Interviewer: The target is the PH domain of rat kinesin-like protein KIF1B.

Target sequence: VVSKKGYLHFKEPLSSNWAKHFVVVRRPYVFIYNSDKDPVERGIINLSTAQVEYSEDQQAMLKTPNTFAVCTKHRGVLLQALNDKDMNDWLYAFNPLLA

Starting antibody Fv: VH: QVQLVQSGAEVKKPGSSVKVSCKASGYTFTYILFNWVRQAPGQGLEYLGIIQALFGYFNYNEKFKGRVTITADKSTSTAYMELSSLRSEDTAVYYCARQVYFLFPSPTNDFVWGQGTMVTVSS VL: DVVMTQSPLSLPVTLGQPASISCRSSQSLVNVNGNNLLYWFQQRPGQSPRRLIYQASNRDSGVPDRFSGSGSGTDFTLKISRVEAEDVGVYYCMQDFKNPRTFGQGTKLEIK

A model of the two together, with the target as the first chain:
Amino acid sequence: VVSKKGYLHFKEPLSSNWAKHFVVVRRPYVFIYNSDKDPVERGIINLSTAQVEYSEDQQAMLKTPNTFAVCTKHRGVLLQALNDKDMNDWLYAFNPLLA
Amino acid sequence: QVQLVQSGAEVKKPGSSVKVSCKASGYTFTYILFNWVRQAPGQGLEYLGIIQALFGYFNYNEKFKGRVTITADKSTSTAYMELSSLRSEDTAVYYCARQVYFLFPSPTNDFVWGQGTMVTVSS
Amino acid sequence: DVVMTQSPLSLPVTLGQPASISCRSSQSLVNVNGNNLLYWFQQRPGQSPRRLIYQASNRDSGVPDRFSGSGSGTDFTLKISRVEAEDVGVYYCMQDFKNPRTFGQGTKLEIK
Repeated sequence: VVSKKGYLHFKEPLSSNWAKHFVVVRRPYVFIYNSDKDPVERGIINLSTAQVEYSEDQQAMLKTPNTFAVCTKHRGVLLQALNDKDMNDWLYAFNPLLA
Repeated sequence: QVQLVQSGAEVKKPGSSVKVSCKASGYTFTYILFNWVRQAPGQGLEYLGIIQALFGYFNYNEKFKGRVTITADKSTSTAYMELSSLRSEDTAVYYCARQVYFLFPSPTNDFVWGQGTMVTVSS
Repeated sequence: DVVMTQSPLSLPVTLGQPASISCRSSQSLVNVNGNNLLYWFQQRPGQSPRRLIYQASNRDSGVPDRFSGSGSGTDFTLKISRVEAEDVGVYYCMQDFKNPRTFGQGTKLEIK
């Protein structure tokens, strides 16, 4: 069952730029695609091993609104939603305890 | 506070290789980016490549593809840059520079340069 | 690759007078958050470079307020309101928008 799907911006690991990817949350997994037309996932996050974090202070200081981090033992990714409401919906989809 | 210490100056013959080390101290190695930049005598800065220390994601300047290898050792907090098939034009000071990406980006992230390593390529 | 073009390449200045250095990129450096991914570095004679300005206009900690950065998109400027003797050196712009990261040619600032 899909909890949420849509586009998110992903902070690029080797530059200060962001890349747009299509994301499908089917808990406990998050599937990452290059676009909504791409039949092949390019990444998977297992939410059962991940922590979701965000900080309003860092968002303001860095001028990066609606951002949150998803951290596992092996990677950390910084994600950005399109607006405040979308941010809350994404946070809930990633971790329902953040409702 | 973070310090970057590079290996000492080297004199090399054309056709050989050089491996320069860059040790970061003072903080957690997580999500550190090591940049490599060189500067030929009297010339400007030239970018060689970058590695993300923990997971090994990297990108090289195409100009050096096939000759440059950038690696990192998490256990020693050390990055390495190796340049092979050396030519006289590779004579330069080689710099490492550390950039920290936290899980929550910080506007006070330092961009810290090492002291530089002179590599001289001569017959 | 994103080409970064600085002018002037040589900048003799009288002590106490203003200085201005231009940097132009071959494409826009604005990311989705509206941040201009353009940085200024200073390299004093015989020293490693140090960062002065990040994201076009923000001074690093410890950088005197006589240094200011401005610009957006493809055109950027570093200004020194009153040049001091310790400002002698080479100034580089760099883009962090796209790999490989690229530098301008450098601007050598000298006291007349």

All structures and outcomes here are computed predictions, with no experiment to confirm them.

With each chain numbered sequentially, what does heavy-chain F104K+P107F do?

Designer: The modelled interaction gets weaker, so the starting design remains the reference, the best so far. There, heavy-chain F104 rests against target E53, Y54, Q58 and A69, while heavy-chain P107 grazes target M61. The mutant cannot be placed reliably on the target. Trading an aromatic ring for a charge could hurt, as could removing a proline that shapes CDR-H3, but the effects cannot be separated.

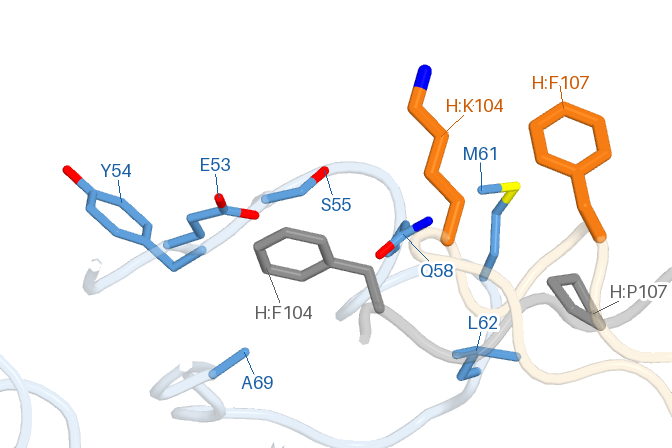
Heavy-chain F104K+P107F laid onto the reference pose near target E53, Y54, Q58, M61 and A69, with old side chains gray, new ones orange and target residues blue. The close-ups each come from a single predicted structure, whose polar contacts are dashed; the text follows the consensus of the predictions, so the two can differ.

Interviewer: What about heavy-chain P105D+S106T, in the same loop?

Designer: The prediction is essentially unchanged, and neither swap is kept. Both original residues only brush target L62. Afterwards, heavy-chain D105 hydrogen-bonds through its backbone to target Q58, which heavy-chain T106 lightly touches. These side chains seem to contribute little.

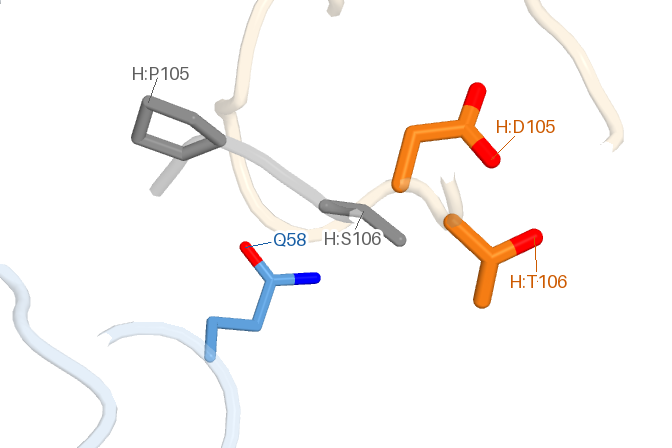
Heavy-chain P105D+S106T beside target Q58, with the reference laid onto the new pose.

Interviewer: How does heavy-chain Y101K fare?

Designer: It comes out far behind in the prediction. The tyrosine, in CDR-H3, lies against target K11 and P13, whereas the lysine mutant has no dependable placement. A ring can cover proline and the hydrocarbon stretch of a lysine. The swap probably loses that fit and brings like charges together.

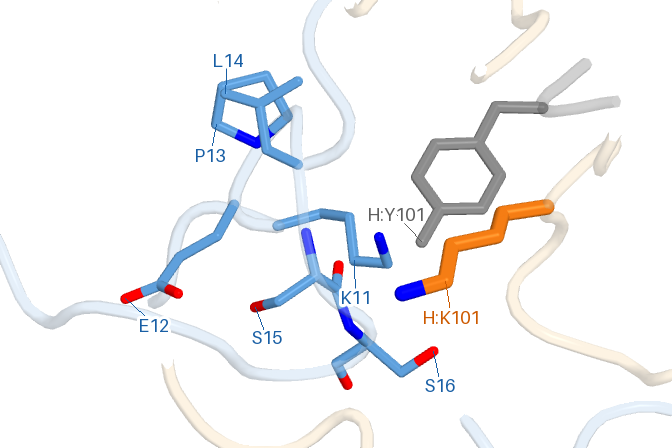
Heavy-chain Y101K laid onto the reference pose near target K11, E12 and P13.

Interviewer: And heavy-chain F55D, in CDR-H2?

Designer: That swap is predicted to weaken binding. The phenylalanine sits against target H74 and R75, and with aspartate the binding geometry becomes uncertain. An acid might look suitable beside arginine, but histidine and arginine also offer flat faces, which an aromatic ring likely covers better.

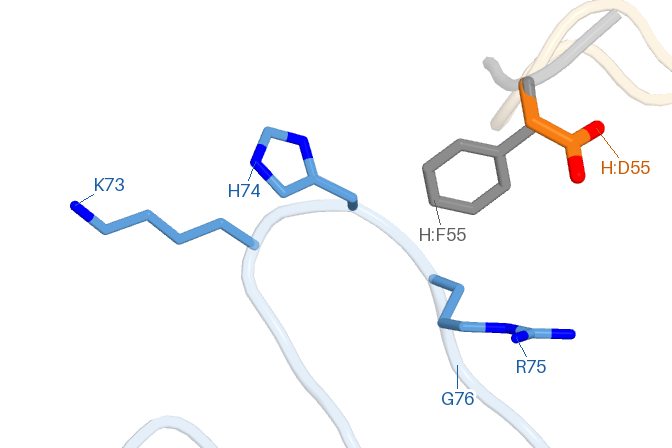
Heavy-chain F55D laid onto the reference pose beside target H74, R75 and G76.

Interviewer: What happens with light-chain R101M?

Designer: The modelled interaction weakens. This CDR-L3 arginine donates a hydrogen bond to the backbone of target L14. Methionine is also long, but its side chain has neither the charge nor the donor groups. Either loss may matter, though the mutant's pose is too uncertain to tell.

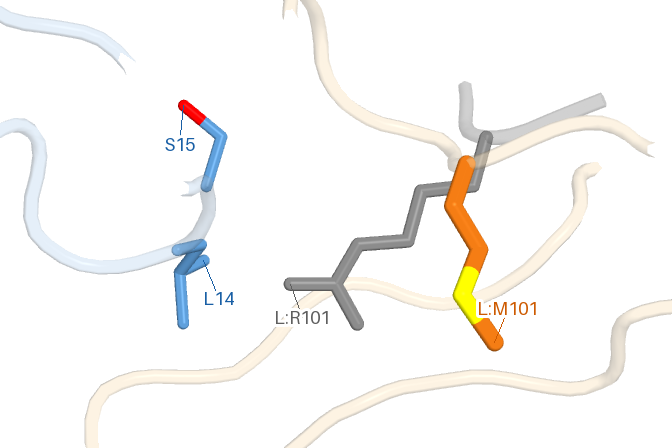
Light-chain R101M with target L14 and S15.

Interviewer: How about light-chain N31L, in CDR-L1?

Designer: It is predicted to weaken binding greatly, so the start is still the reference. The asparagine hydrogen-bonds to the backbone of target S16, while the leucine mutant yields no trustworthy arrangement. A nonpolar, somewhat bulkier side chain probably sits poorly against this polar stretch of backbone.

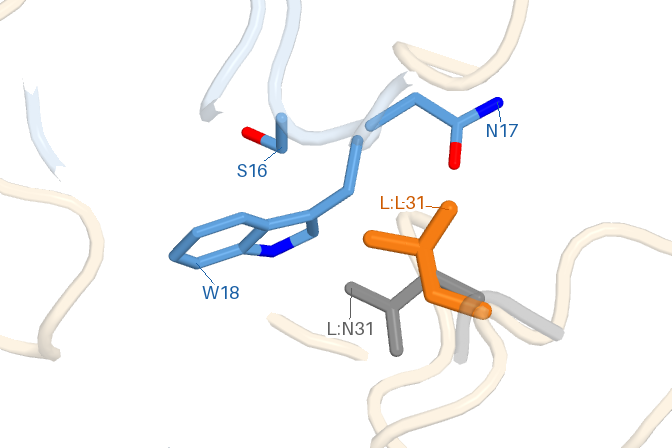
Light-chain N31L laid onto the reference pose near target S16, N17 and W18.

Interviewer: And light-chain N31D, at the same position?

Designer: The modelled interaction gets stronger, and this mutant becomes the reference. In place of the hydrogen bond to target S16, the aspartate makes contact with target W18. That particular bond therefore looks dispensable. Taken with the leucine result, this suggests that the position suits a compact polar side chain, although the contacts do not show why aspartate has the advantage over asparagine.

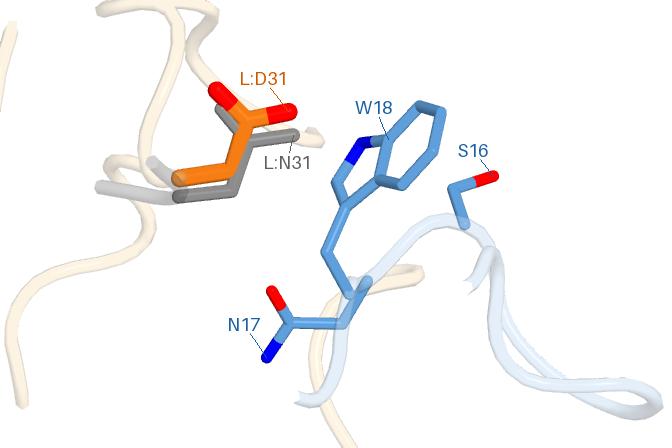
Light-chain N31D with target S16, N17 and W18.

Interviewer: What does light-chain N35Y do?

Designer: It falls behind in the prediction and is dropped. The CDR-L1 asparagine hydrogen-bonds to the backbone of target L62 and K63, and tyrosine keeps only the bond to K63. Elsewhere, heavy-chain Y31 loses contact with target C71. The short amide seems better shaped to bridge this piece of backbone.

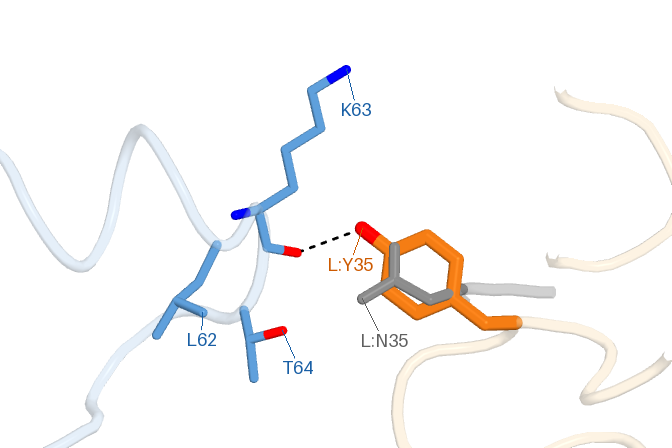
Light-chain N35Y beside target L62, K63 and T64.

Interviewer: Where does heavy-chain N59L+S106Y land?

Designer: It comes out ahead in the prediction, and both swaps join the reference. The local contacts hardly explain it. Heavy-chain position 59 skims target L14 before and after, and heavy-chain position 106 has no consistent partner in either design. Elsewhere, heavy-chain N109 gains contact with target L62, while light-chain R101 loses its bond to the backbone of target L14. The loops may be settling differently, but neither swap can be credited alone.

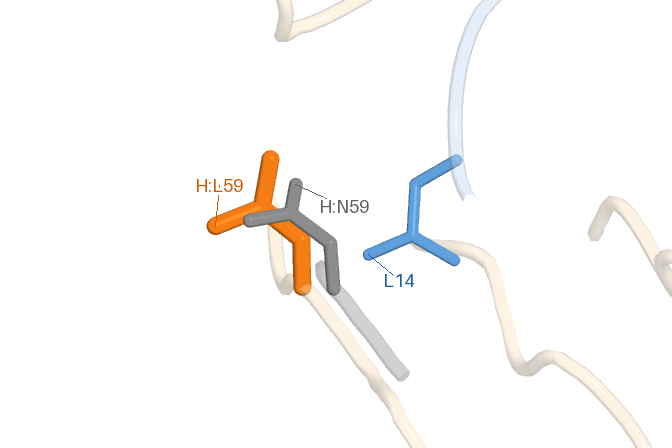
Heavy-chain N59L next to target L14.

Interviewer: What about light-chain N58T, in CDR-L2?

Designer: This swap is predicted to strengthen binding and is carried forward. The asparagine hydrogen-bonds to target K63, which threonine only just reaches. Meanwhile, the bond from light-chain R101 to the backbone of target L14 returns. The benefit may be indirect, with a bond given up here allowing a better fit elsewhere.

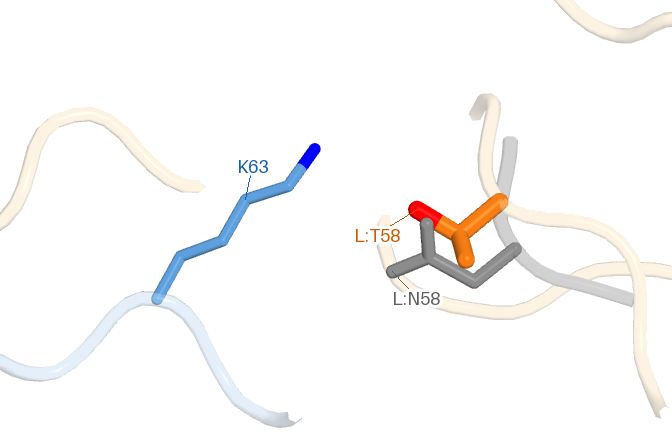
Light-chain N58T next to target K63.

Interviewer: How does heavy-chain F104L compare with that reference?

Designer: They are about level in the prediction, so phenylalanine stays. Its ring lies against target E53 and A69, whereas leucine makes only glancing contact with target Q58. However, neighbouring heavy-chain L103 picks up target A69, which may compensate. The ring itself appears replaceable, at least by another hydrophobic side chain.

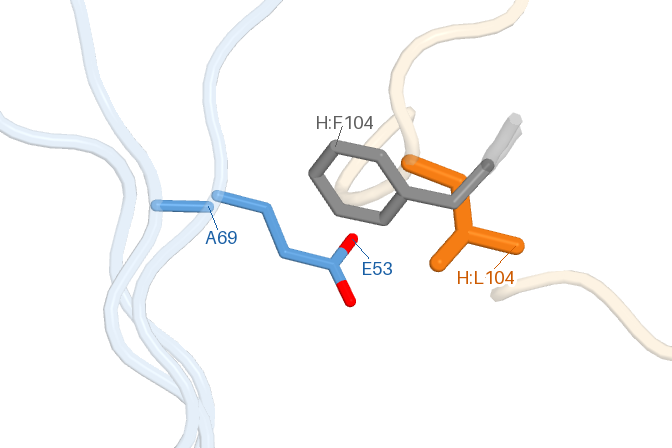
Heavy-chain F104L with target E53 and A69.

Interviewer: And light-chain V32A?

Designer: The modelled interaction gets much weaker. This CDR-L1 valine nestles against target H9 and W18, and alanine makes no lasting contact. Valine's branches presumably fill the space beside those rings, which a lone methyl group cannot reach. Even a modest trim can remove what a position offers.

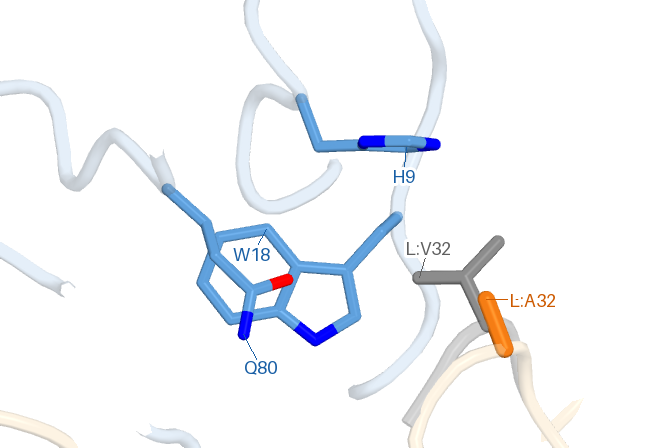
Light-chain V32A near target H9, W18 and Q80.

Interviewer: What comes of heavy-chain Y101P?

Designer: Predicted binding drops sharply. The tyrosine leans on target K11 in the reference, while proline finds no stable partner. The pose shifts, and light-chain N33 loses contact with target T64, as does light-chain N35 its bond to the backbone of target L62. Proline may distort CDR-H3, but since lysine also does badly here, losing the tyrosine is the likely common cause.

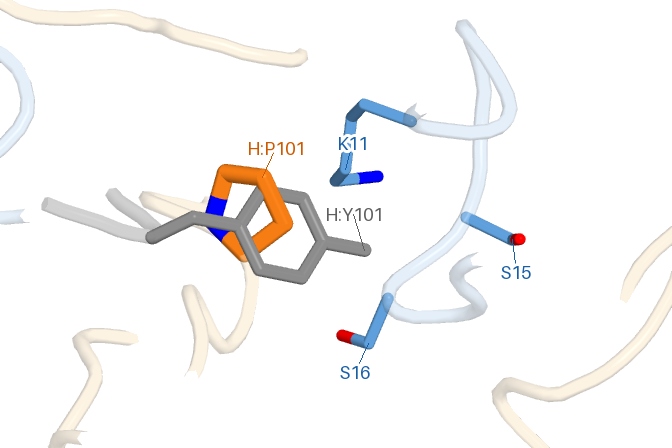
Heavy-chain Y101P near target K11, S15 and S16, with the reference laid onto the new pose.

Interviewer: What about heavy-chain F58D + light-chain Q55Y?

Designer: The pair comes out far behind in the prediction. Heavy-chain position 58 stays at the fringe of target L14. The light-chain tyrosine keeps glutamine's hydrogen bond to the backbone of target L62 and adds packing against target L62 and K63, but light-chain D96 loses its packing with target S15. The added bulk might displace the light chain, or the aspartate might unsettle CDR-H2. The contacts do not settle which swap is responsible.

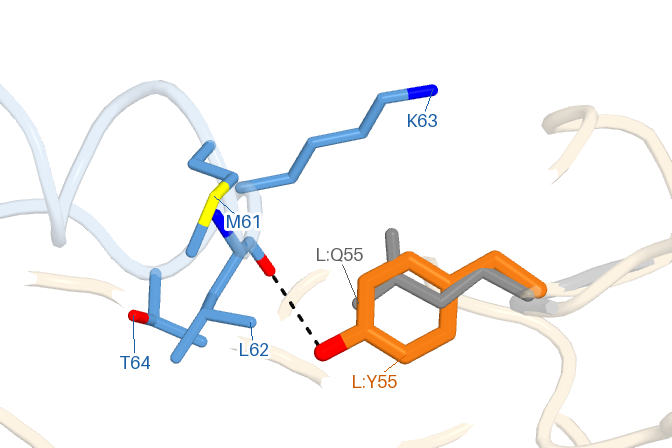
Light-chain Q55Y beside target M61, L62, K63 and T64.

Interviewer: And heavy-chain F58Q+N109W?

Designer: This mutant is predicted to weaken binding, and the reference stands. Heavy-chain position 58 again only skims target L14. Heavy-chain N109 contacts target M61 and L62, while tryptophan keeps just L62. Along CDR-H3, heavy-chain F104 gains target Y54, S55 and Q58, and heavy-chain P107 loses target D57. The large indole may rearrange the loop, but this mutant and the previous one both remove heavy-chain F58, so a structural role for that ring is also possible.

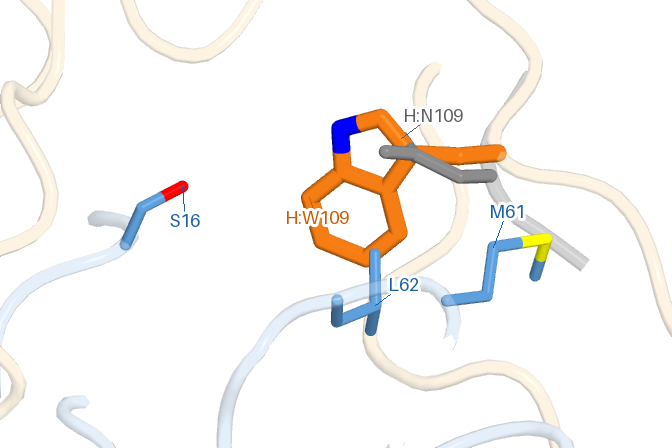
Heavy-chain N109W with target S16, M61 and L62.

Interviewer: How does light-chain N33Y turn out?

Designer: The modelled interaction is far weaker. The asparagine touches target T64 and hydrogen-bonds to target Q80. Tyrosine retains a bond to Q80 and lies against target W18 and Q80, but light-chain V32 loses target H9 and W18, and light-chain N35 loses its bond to the backbone of target L62. The ring appears to gain its contacts by crowding out its CDR-L1 neighbours.

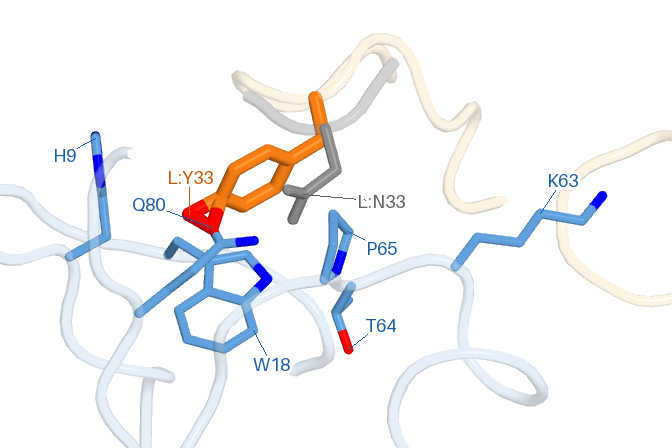
Light-chain N33Y among target H9, W18, T64 and Q80.

Interviewer: What does heavy-chain L33F do, in CDR-H1?

Designer: It is predicted to weaken binding substantially and is not kept. Leucine lightly touches target P13 and L14, whereas phenylalanine presses more fully against P13 alone. That does not explain so large a loss, though there may be too little room for a rigid ring beside this target loop.

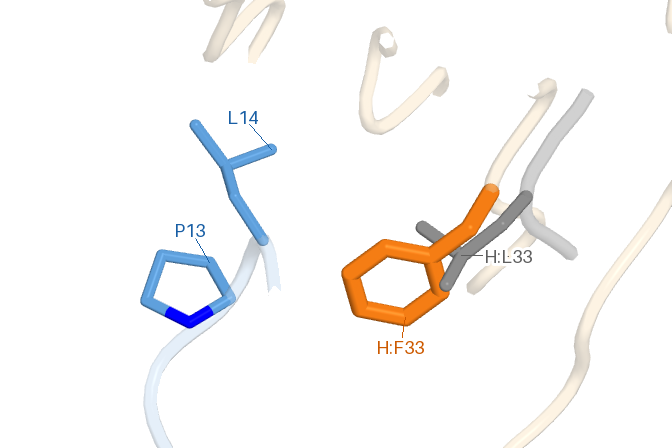
Heavy-chain L33F beside target P13 and L14.

Interviewer: Which design is best overall?

Designer: The one combining heavy-chain N59L+S106Y with light-chain N31D+N58T. It comes out far ahead of the start in the prediction, and its interface is modelled with confidence.

Its sequence: VH: QVQLVQSGAEVKKPGSSVKVSCKASGYTFTYILFNWVRQAPGQGLEYLGIIQALFGYFLYNEKFKGRVTITADKSTSTAYMELSSLRSEDTAVYYCARQVYFLFPYPTNDFVWGQGTMVTVSS VL: DVVMTQSPLSLPVTLGQPASISCRSSQSLVDVNGNNLLYWFQQRPGQSPRRLIYQASTRDSGVPDRFSGSGSGTDFTLKISRVEAEDVGVYYCMQDFKNPRTFGQGTKLEIK

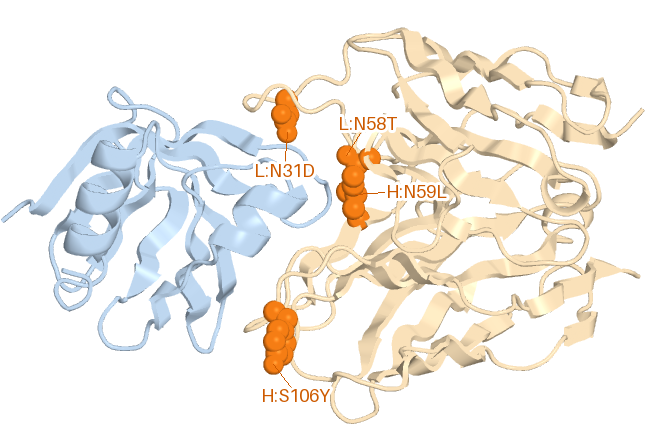
The whole final complex, with the target pale blue, the binder pale orange and side chains that differ from the start shown as orange spheres.

Interviewer: What does this target want from a binder?

Designer: The predictions favor aromatic and hydrophobic surface from the heavy chain. That means tyrosine at heavy-chain 101 against target K11, phenylalanine at heavy-chain 55 against target H74 to G76, and phenylalanine or leucine at heavy-chain 104. Heavy-chain I50 and Y57 also cover target L14, though no mutant probes them.

From the light chain, they favor compact side chains in CDR-L1: aspartate at 31 and valine at 32 against target W18, and asparagines at 33 and 35 for hydrogen bonds to target Q80 and the backbone of target L62 and K63. Light-chain D96, F97, N99 and R101 hydrogen-bond along the target loop from L14 to N17, with arginine preferred to methionine at 101. At the margins, light-chain T58 and the heavy-chain pair L59 and Y106 are favored, probably for indirect reasons.

The predictions argue against replacing the contacting heavy-chain rings with charged residues, putting proline at heavy-chain 101 or leucine at light-chain 31, and shrinking light-chain V32. They also disfavor rings at light-chain 33 and 35 and heavy-chain 33, where a larger side chain comes at the cost of existing contacts.